# Mutating a minibinder against putative phosphoserine phosphatase 2

The target was putative phosphoserine phosphatase 2 from Paracoccaceae.

Target sequence: MPFQKFYLLRHGQTEWNVARRLQGRLDSELTQIGQAQALRQAEIMCPVLAKNPNLSILSSPQGRALTTAKIATNAQEFKIMTDPRLREISAGSWDGCYLADIEESHASLFNQARNPFELMFLAPDGEGASAVQTRCEDFLNQQSAPAMLVTHGATLCVLRGILRGLSFDDTLDLGHEQGCVYVIENGKETILR

Starting binder sequence: SREIEELVRAAYERGQRAGLTADQAISIFARIQRADIPVESRRELRRRIIEALELSREGRRRQ

A model of the two together, with the target as the first chain:
């Protein structure tokens, strides 16, 4: 079954992104750069929202994503709905930890990871890849119309992998740029900047 | 039209000199959206406000 067309946004840079501290199910404020990134997403979305006044806007309920969604719709009267399936992966007891502390305490796992997002999938008591993939698949299959989705680094990559039909290994190699919009339709991705 | 262009210019200069807050930039962005000016002009002014926020002294210190 073909998926709907989606406009996917990662939340803007947060204080914990700068501090190299895993967020998972925790939260921190957008930096001023993060707010500028959300405004760039608003600029990209302006023509889309103007032509699609009834586009569904769905966000992770986590504050950094919801704040990004509010800025990206730029005080327009779009209803922003939340869906917990768009939350970031939980890294369990690693949520809130600095990358440096994880490197010290779990050097082998740390060195296996290609990036901090893969590291979150490796967390021993974390949510795990299977659970994230399942909730992302369930979410995407239940959408009956095009939507703008505001989410997080790991969840964004999993959604993009599913929509593009990628293996999980190829999904882990996807970029996670902030301040752009990933548009996916019919398995094809365009990144708008 | 002339008012919104002057507002954006002032905000850009302020961003370079003293700093532009995100709340200020978001507010001006919304005003540009409502301005009765050509589409190309609205787009240009929106991009200038985003640049002003990025150039803000506070934003540059965090990079």
């Amino acid at each position: 079954m073909p998926f709907q067309k989606f406009y996917l946004l990662r939340h803007g840079q947060t204080e914990w992104n700068v501090a190299r501290r895993l967020q998972g199910r925790l939260d921190s404020e957008l930096t001023q750069i993060g707010q500028a990134q959300a405004l760039r997403q608003a600029e990209i979305m302006c023509p889309v929202l103007a032509k699609n006044p009834n586009l569904s806007i769905l966000s992770s309920p986590q504050g950094r994503a919801l704040t990004t969604a509010k800025i990206a719709t730029n005080a327009q009267e779009f209803k922003i709905m939340t869906d917990p399936r768009l939350r970031e992966i939980s890294a369990g007891s690693w949520d809130g930890c600095y990358l440096a502390d994880i490197e010290e305490s779990h050097a082998s796992l740390f060195n296996q990871a290609r990036n901090p997002f893969e590291l979150m999938f490796l967390a021993p008591d974390g949510e795990g890849a299977s659970a994230v993939q399942t909730r992302c698949e369930d979410f995407l299959n239940q959408q009956s119309a095009p939507a703008m989705l505001v989410t997080h680094g790991a969840t964004l990559c999993v959604l993009r992998g599913i929509l593009r039909g990628l293996s999980f290994d190829d999904t882990l190699d996807l970029g996670h740029e902030q301040g752009c919009v990933y548009v996916i339709e019919n398995g094809k991705e365009t990144i708008l900047r | 039209s002339r008012e919104i262009e002057e507002l954006v210019r002032a905000a850009y200069e302020r961003g370079q000199r003293a700093g532009l807050t995100a709340d200020q930039a978001i507010s001006i962005f919304a005003r540009i959206q409502r301005a009765d000016i050509p589409v190309e002009s609205r787009r240009e002014l929106r991009r200038r406000i985003i640049e002003a926020l990025e150039l803000s002294r506070e934003g540059r210190r965090r990079q």

All structures and outcomes described here were predicted by a model rather than measured, and real binding may differ.

## Target E43 and its neighbours

The first variant carried R43E, with the starting design as the reference. Binder R43, on helix 3, formed a salt bridge with target E43. With R43E, the predicted association with the target deteriorated sharply, and the model could no longer place the binder reliably. The likely cause was charge repulsion, since the mutation both removed an attraction and set one carboxylate near another. It was not kept.

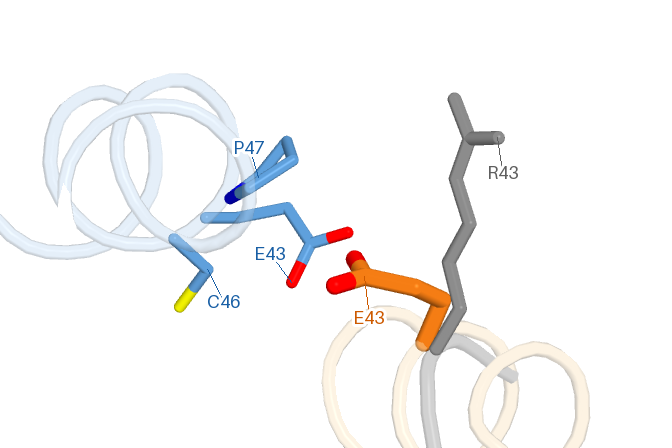
R43E laid onto the reference pose near target E43, C46 and P47, with the old side chain in gray, the new one in orange and target residues in blue. Each close-up shows one of several predicted models, with close polar atoms joined by dashes; the text goes by what most predictions agree on, which may be fewer bonds.

The next mutation was F29I, on binder helix 2. The F29 ring lay against target L39, A42, E43, C46 and N74. According to the prediction, F29I made the binder far worse at holding the target, so the reference stood. No dependable binding mode emerged. Isoleucine is also hydrophobic, but it is shorter and branches close to the backbone, and it probably could not cover the surface spanned by a flat aromatic ring.

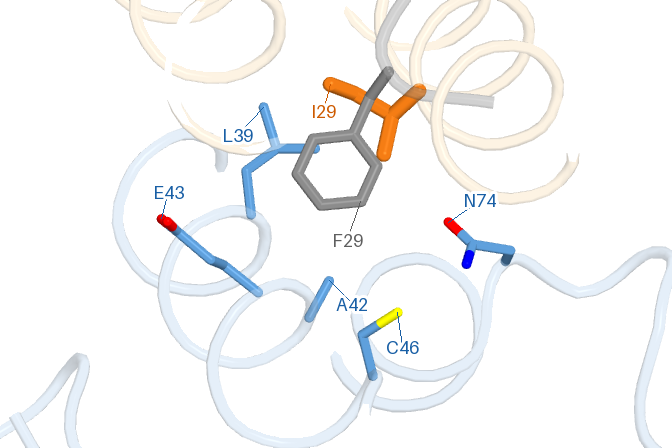
F29I beside target L39, A42, E43, C46 and N74.

A25S/Q63F changed two distant binder positions. A25, on helix 2, only grazed target L39, while Q63, in the terminal loop, rested against target I33. With this pair, the binder was expected to bind much less avidly, and both mutations were dropped. Its position on the target became uncertain. A serine hydroxyl may have been unwelcome beside a leucine, or the phenylalanine may have disturbed the binder's tail, but the two effects could not be separated.

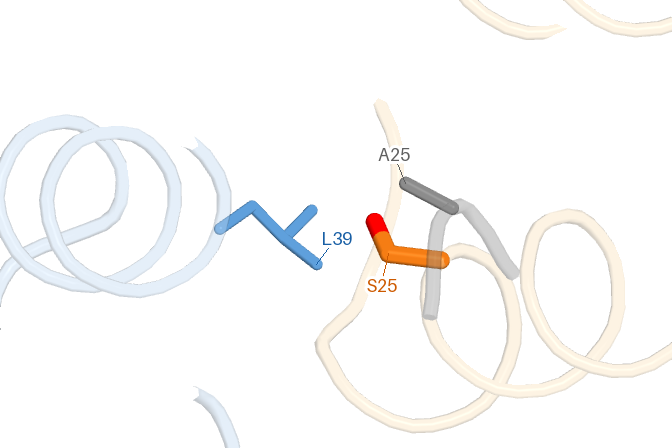
A25S laid onto the reference pose, next to target L39.

F29I/G59A combined the earlier replacement of the ring with a mutation on helix 3, where binder G59 brushed target Q32 and I33. In the model, this variant held the target far less firmly than the reference and was set aside. Again there was no trustworthy placement. Because F29I alone had been enough to cause a large loss, the result said little about G59A except that it did not compensate.

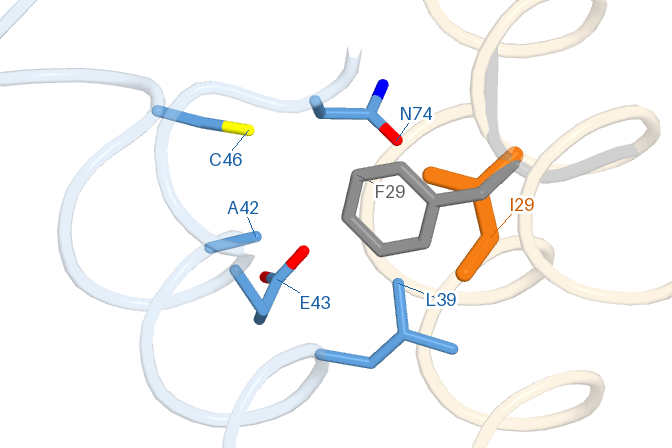
F29I from the double variant, laid onto the reference pose among target L39, A42, E43, C46 and N74.

## The target helix from Q32 to C46

S41T/I50V altered two residues on binder helix 3. S41 had no consistent contact with the target, whereas I50 sat against target L39, R40 and E43. The predicted consequence for complex formation was a gain, and this variant became the reference.

V50 kept the same neighbours with a side chain one carbon smaller. Elsewhere, binder A22 gained a backbone hydrogen bond to target Q32, and binder R57 came against target I33. Binder R43 and R46 lost their salt bridges to target E43, and binder R47 drew away from that residue. The smaller valine may have let the helices settle differently, although a contribution from S41T could not be excluded. The R43 salt bridge was evidently dispensable here, which supported repulsion as the explanation for R43E.

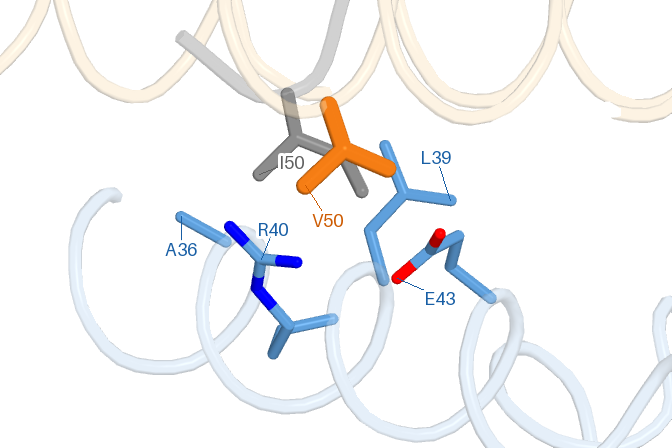
I50V with target A36, L39, R40 and E43.

A22L/R34N changed binder helix 2. A22 touched target Q35 as well as making its backbone hydrogen bond to target Q32, and R34 had no lasting partner on the target. With these mutations, the modelled association weakened greatly, and neither was carried forward.

L22 reached target Q35 and I71, but the hydrogen bond disappeared and the binder shifted. Binder I26 lost its contacts with target L39 and I71, and binder R57 left target I33. The leucine plausibly acted as a wedge where there was room only for a small residue, though R34N was not tested separately. A side chain can gain a contact of its own while the interface around it comes apart.

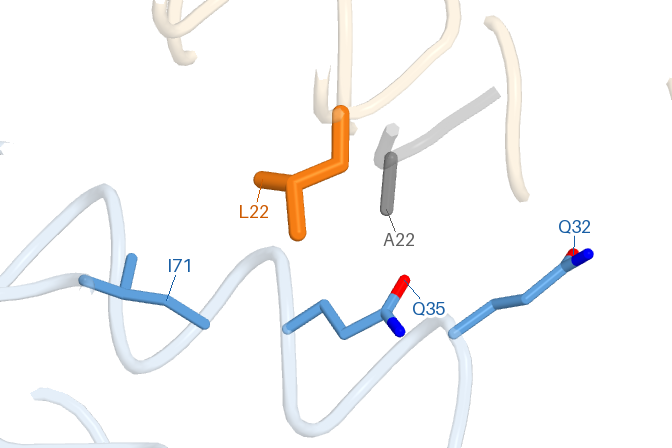
A22L with target Q32, Q35 and I71.

## The rim at target C46 and the charged side chains

Q33Y replaced a glutamine on binder helix 2 that made only glancing contact with target C46 and N74. The prediction was that Q33Y left the binder much poorer at holding the target, so the glutamine stayed. The model found no convincing arrangement for the complex. The rigid tyrosine ring may have been too bulky for this rim, since a light contact does not necessarily mean there is space to fill.

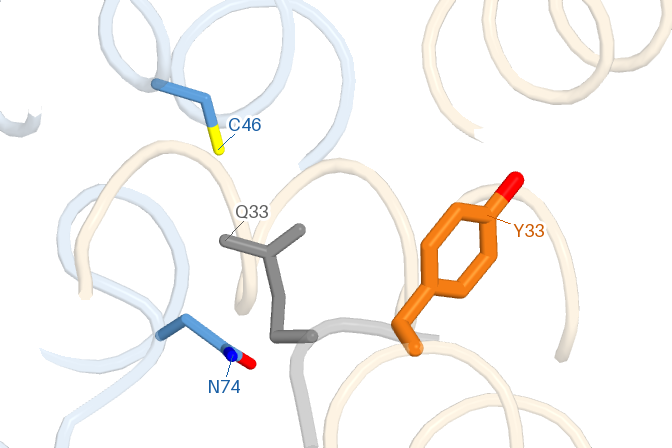
Q33Y laid onto the reference pose, near target C46 and N74.

F29M put a methionine in place of the binder ring that covered target L39, A42, E43, C46 and N74. With F29M, the binder was predicted to bind far less avidly, and the reference was unchanged. The variant could not be positioned with any certainty. Methionine is longer and more flexible than isoleucine, yet neither could stand in for phenylalanine. This suggested that the patch needed the breadth and shape of the ring as well as its hydrophobicity.

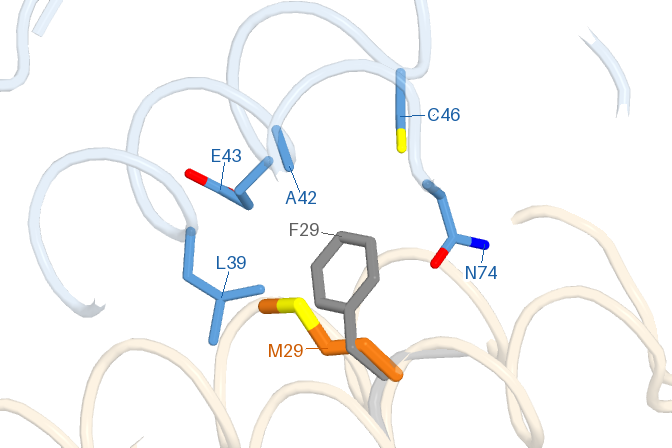
F29M laid onto the reference pose among target L39, A42, E43, C46 and N74.

R46I/E58R changed two charged residues on binder helix 3. R46 leaned against target C46, while E58 made no regular contact with the target. As modelled, the binder held the target much less firmly, and the pair was discarded. Its binding mode was left unresolved. Arginine has a long aliphatic stem that can make contacts even without a salt bridge, and isoleucine may have lacked that reach. The charge reversal at binder position 58 could also have contributed.

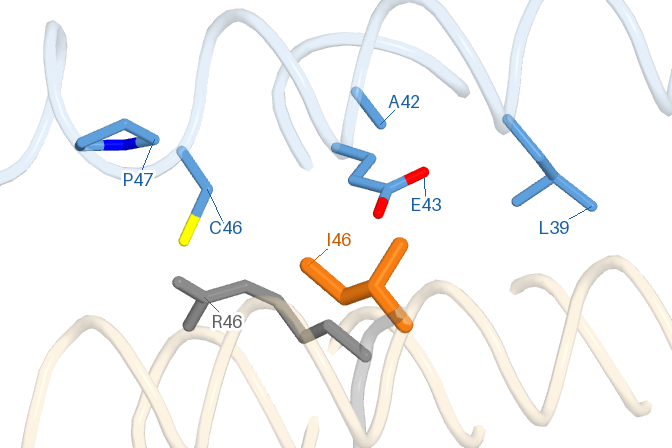
R46I with target L39, A42, E43, C46 and P47.

R34L/E54Q removed a charge from each of binder helices 2 and 3. R34 had no stable target contact, but E54 formed a salt bridge with target R40. The computed effect on complex formation was a large loss, so the reference remained S41T/I50V. No well-defined complex was obtained. Glutamine has nearly the shape of glutamate without the charge, which made the missing attraction to target R40 a reasonable suspect. An effect of the new leucine on the binder itself was also possible.

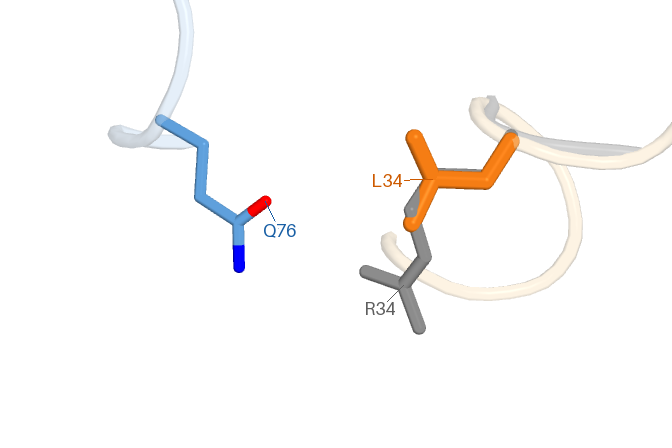
R34L laid onto the reference pose, with target Q76.

In V39E/R47M, both mutations lay on binder helix 3. V39 had no persistent contact with the target, and R47 by now only skimmed target E43. With this pair, the predicted association improved, and the variant became the reference, retaining S41T/I50V.

Binder M47 settled against target E43, binder E39 remained out of regular contact, and binder I26 lost its contact with target L39. Methionine may have suited the site by lying along the nonpolar stem of the glutamate, since a charged residue also offers carbon surface. V39E might have helped indirectly, however, so the credit belonged to the pair.

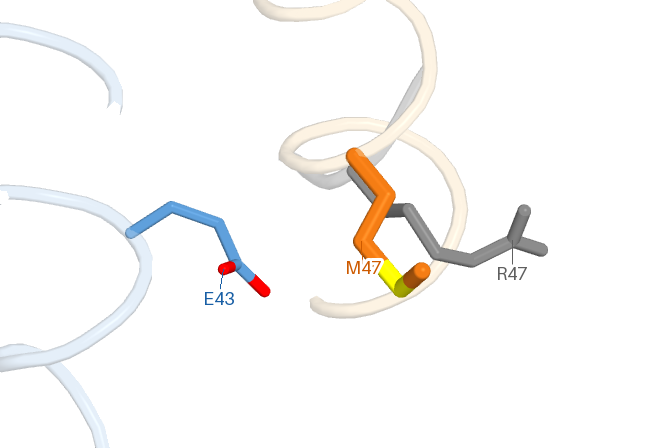
R47M beside target E43.

## Around target Q35, L39 and I71

A22R/R46I was built on this new reference. Binder A22 still touched target Q35 and hydrogen-bonded through the backbone to target Q32, while binder R46 lay against target C46. According to the model, the pair made the binder far worse at holding the target, and it was not retained. The placement was too uncertain for contacts to be read. Both a larger residue at position 22 and R46I had appeared in earlier large losses, so crowding at one site, lost reach at the other, or both could have been responsible.

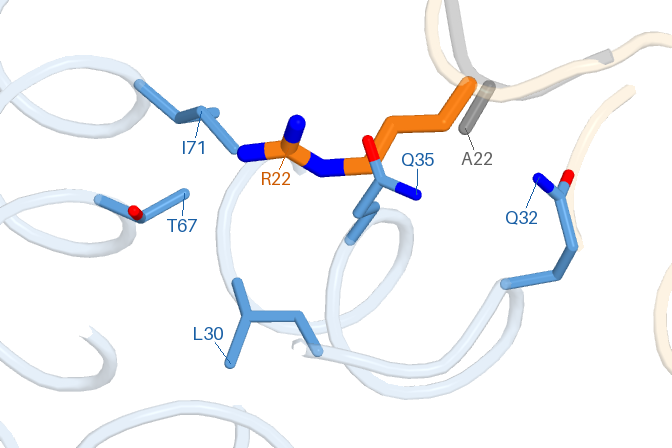
A22R laid onto the reference pose among target L30, Q32, Q35, T67 and I71.

A22R/V50M paired the same replacement of the alanine near target Q32 and Q35 with a mutation of binder V50, which nestled against target L39, R40 and E43. This binder was expected to bind much less avidly, and the reference stood. The model offered no reliable complex. Position 50 had accommodated isoleucine and valine, both compact and β-branched, so methionine may have been too long. Yet every variant that enlarged A22 had fared badly, and the arginine alone might have explained the result.

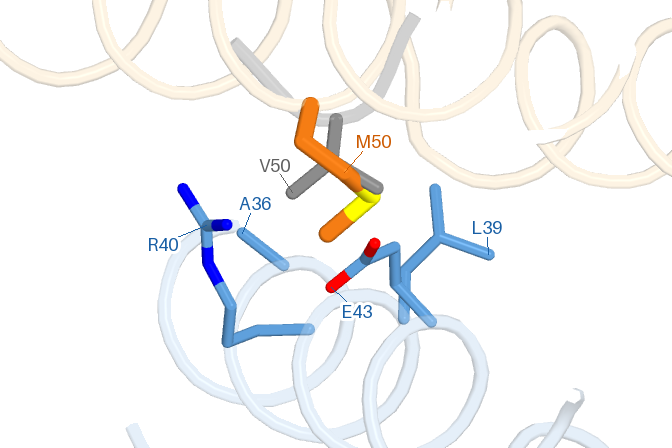
V50M laid onto the reference pose, with target A36, L39, R40 and E43.

I26M was a single mutation on binder helix 2, where I26 contacted target I71. With I26M, the binder held the target less firmly in the prediction, so isoleucine was kept. M26 still touched target I71, but the backbone hydrogen bond from binder A22 to target Q32 was lost. The longer side chain probably nudged the helix enough to disturb a bond one turn away.

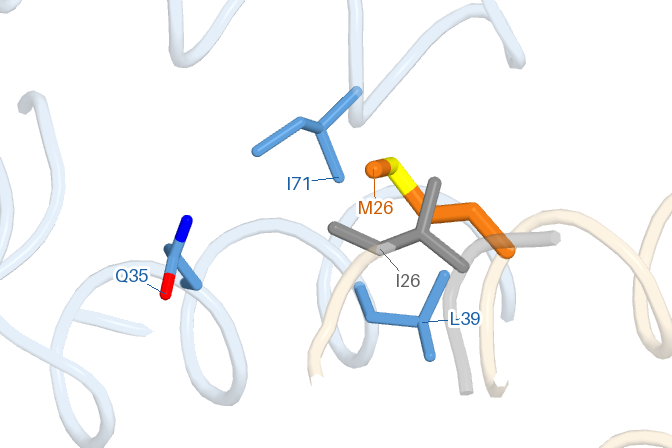
I26M with target Q35, L39 and I71.

## From target R40 to Q32 and I33

E54D shortened the binder glutamate that formed the salt bridge with target R40. The predicted consequence for complex formation was a loss, and the mutation was not adopted. D54 preserved the salt bridge, and binder I26 even regained contact with target L39, so the contacts did not explain the result. Aspartate favors helices less than glutamate does, and its shorter reach may have strained the pairing, but both explanations were conjecture.

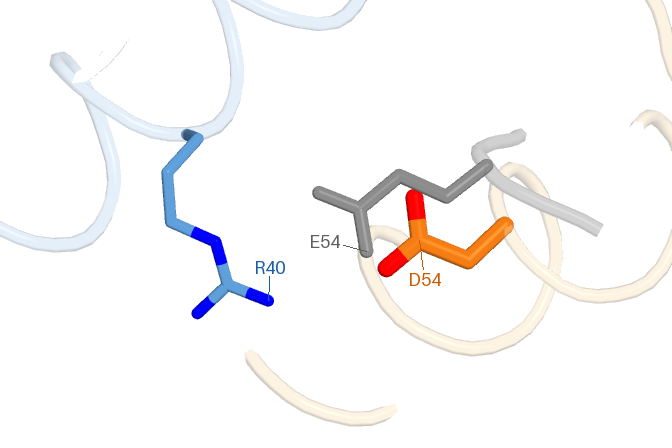
E54D beside target R40.

R57I replaced an arginine on binder helix 3 that rested against target I33. With R57I, the computed association improved, and the variant became the reference. I57 contacted both target Q32 and I33, and binder I26 again met target L39. A compact hydrophobic side chain probably matched target I33 better than a long, charged one, with less flexibility to lose on binding.

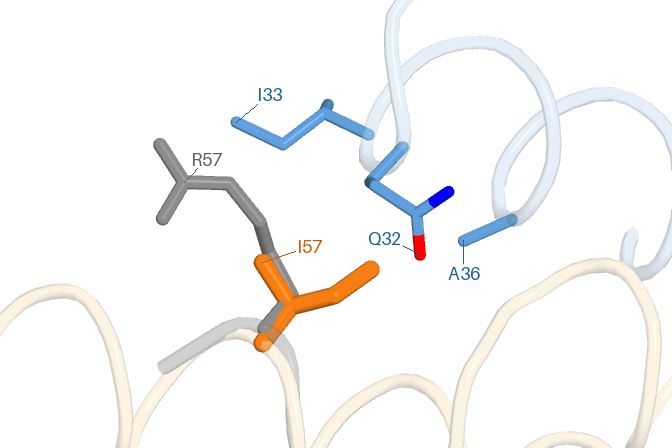
R57I with target Q32, I33 and A36.

## The interface as a whole

The best design of the series carried V39E/S41T/R47M/I50V/R57I. It was predicted to be far better than the starting design, and its interface was modelled with confidence.

Final binder sequence: SREIEELVRAAYERGQRAGLTADQAISIFARIQRADIPEETRRELRMRIVEALELSIEGRRRQ

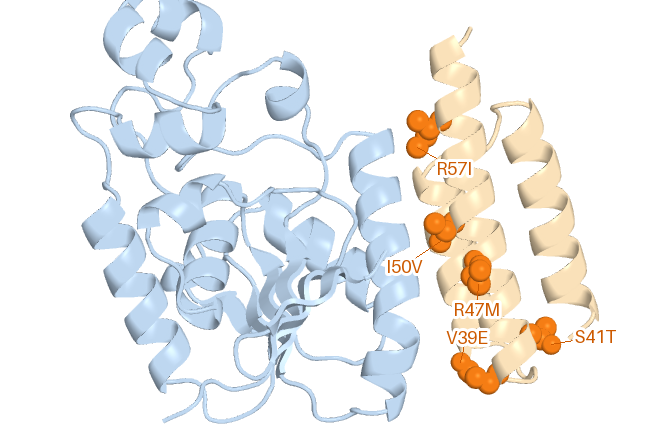
The whole final complex, with the target in pale blue, the binder in pale orange and the side chains that differ from the start as orange spheres.

On binder helix 2, the predictions favored an aromatic ring at F29, spread over target L39, A42, E43, C46 and N74, and a branched hydrophobic residue at I26, against target L39 and I71. Single mutations supported both preferences. A small residue also appeared best at binder position 22, close to target Q32 and Q35, although larger ones were only tried alongside other mutations.

On binder helix 3, the predictions favored a largely nonpolar stripe: M47 against target E43, V50 against target L39, R40 and E43, L53 against target A36, and I57 against target Q32 and I33. Of these, only I57 was shown to help on its own, and L53 was never varied. Binder E54 supplied the salt bridge to target R40, with glutamate preferred to aspartate. Binder R46 lay against target C46, while the untested R60 and R61 added a hydrogen bond to target Q32 and a contact with target I33, respectively.

The clearest things to avoid in the binder were a negative charge at position 43, an aliphatic replacement for F29 and a bulky ring at position 33. With less certainty, the same went for enlarging A22, shortening R46 or neutralizing E54. Overall, the predictions favored closely fitted nonpolar side chains and a well-placed glutamate at target R40 over a cluster of salt bridges around target E43.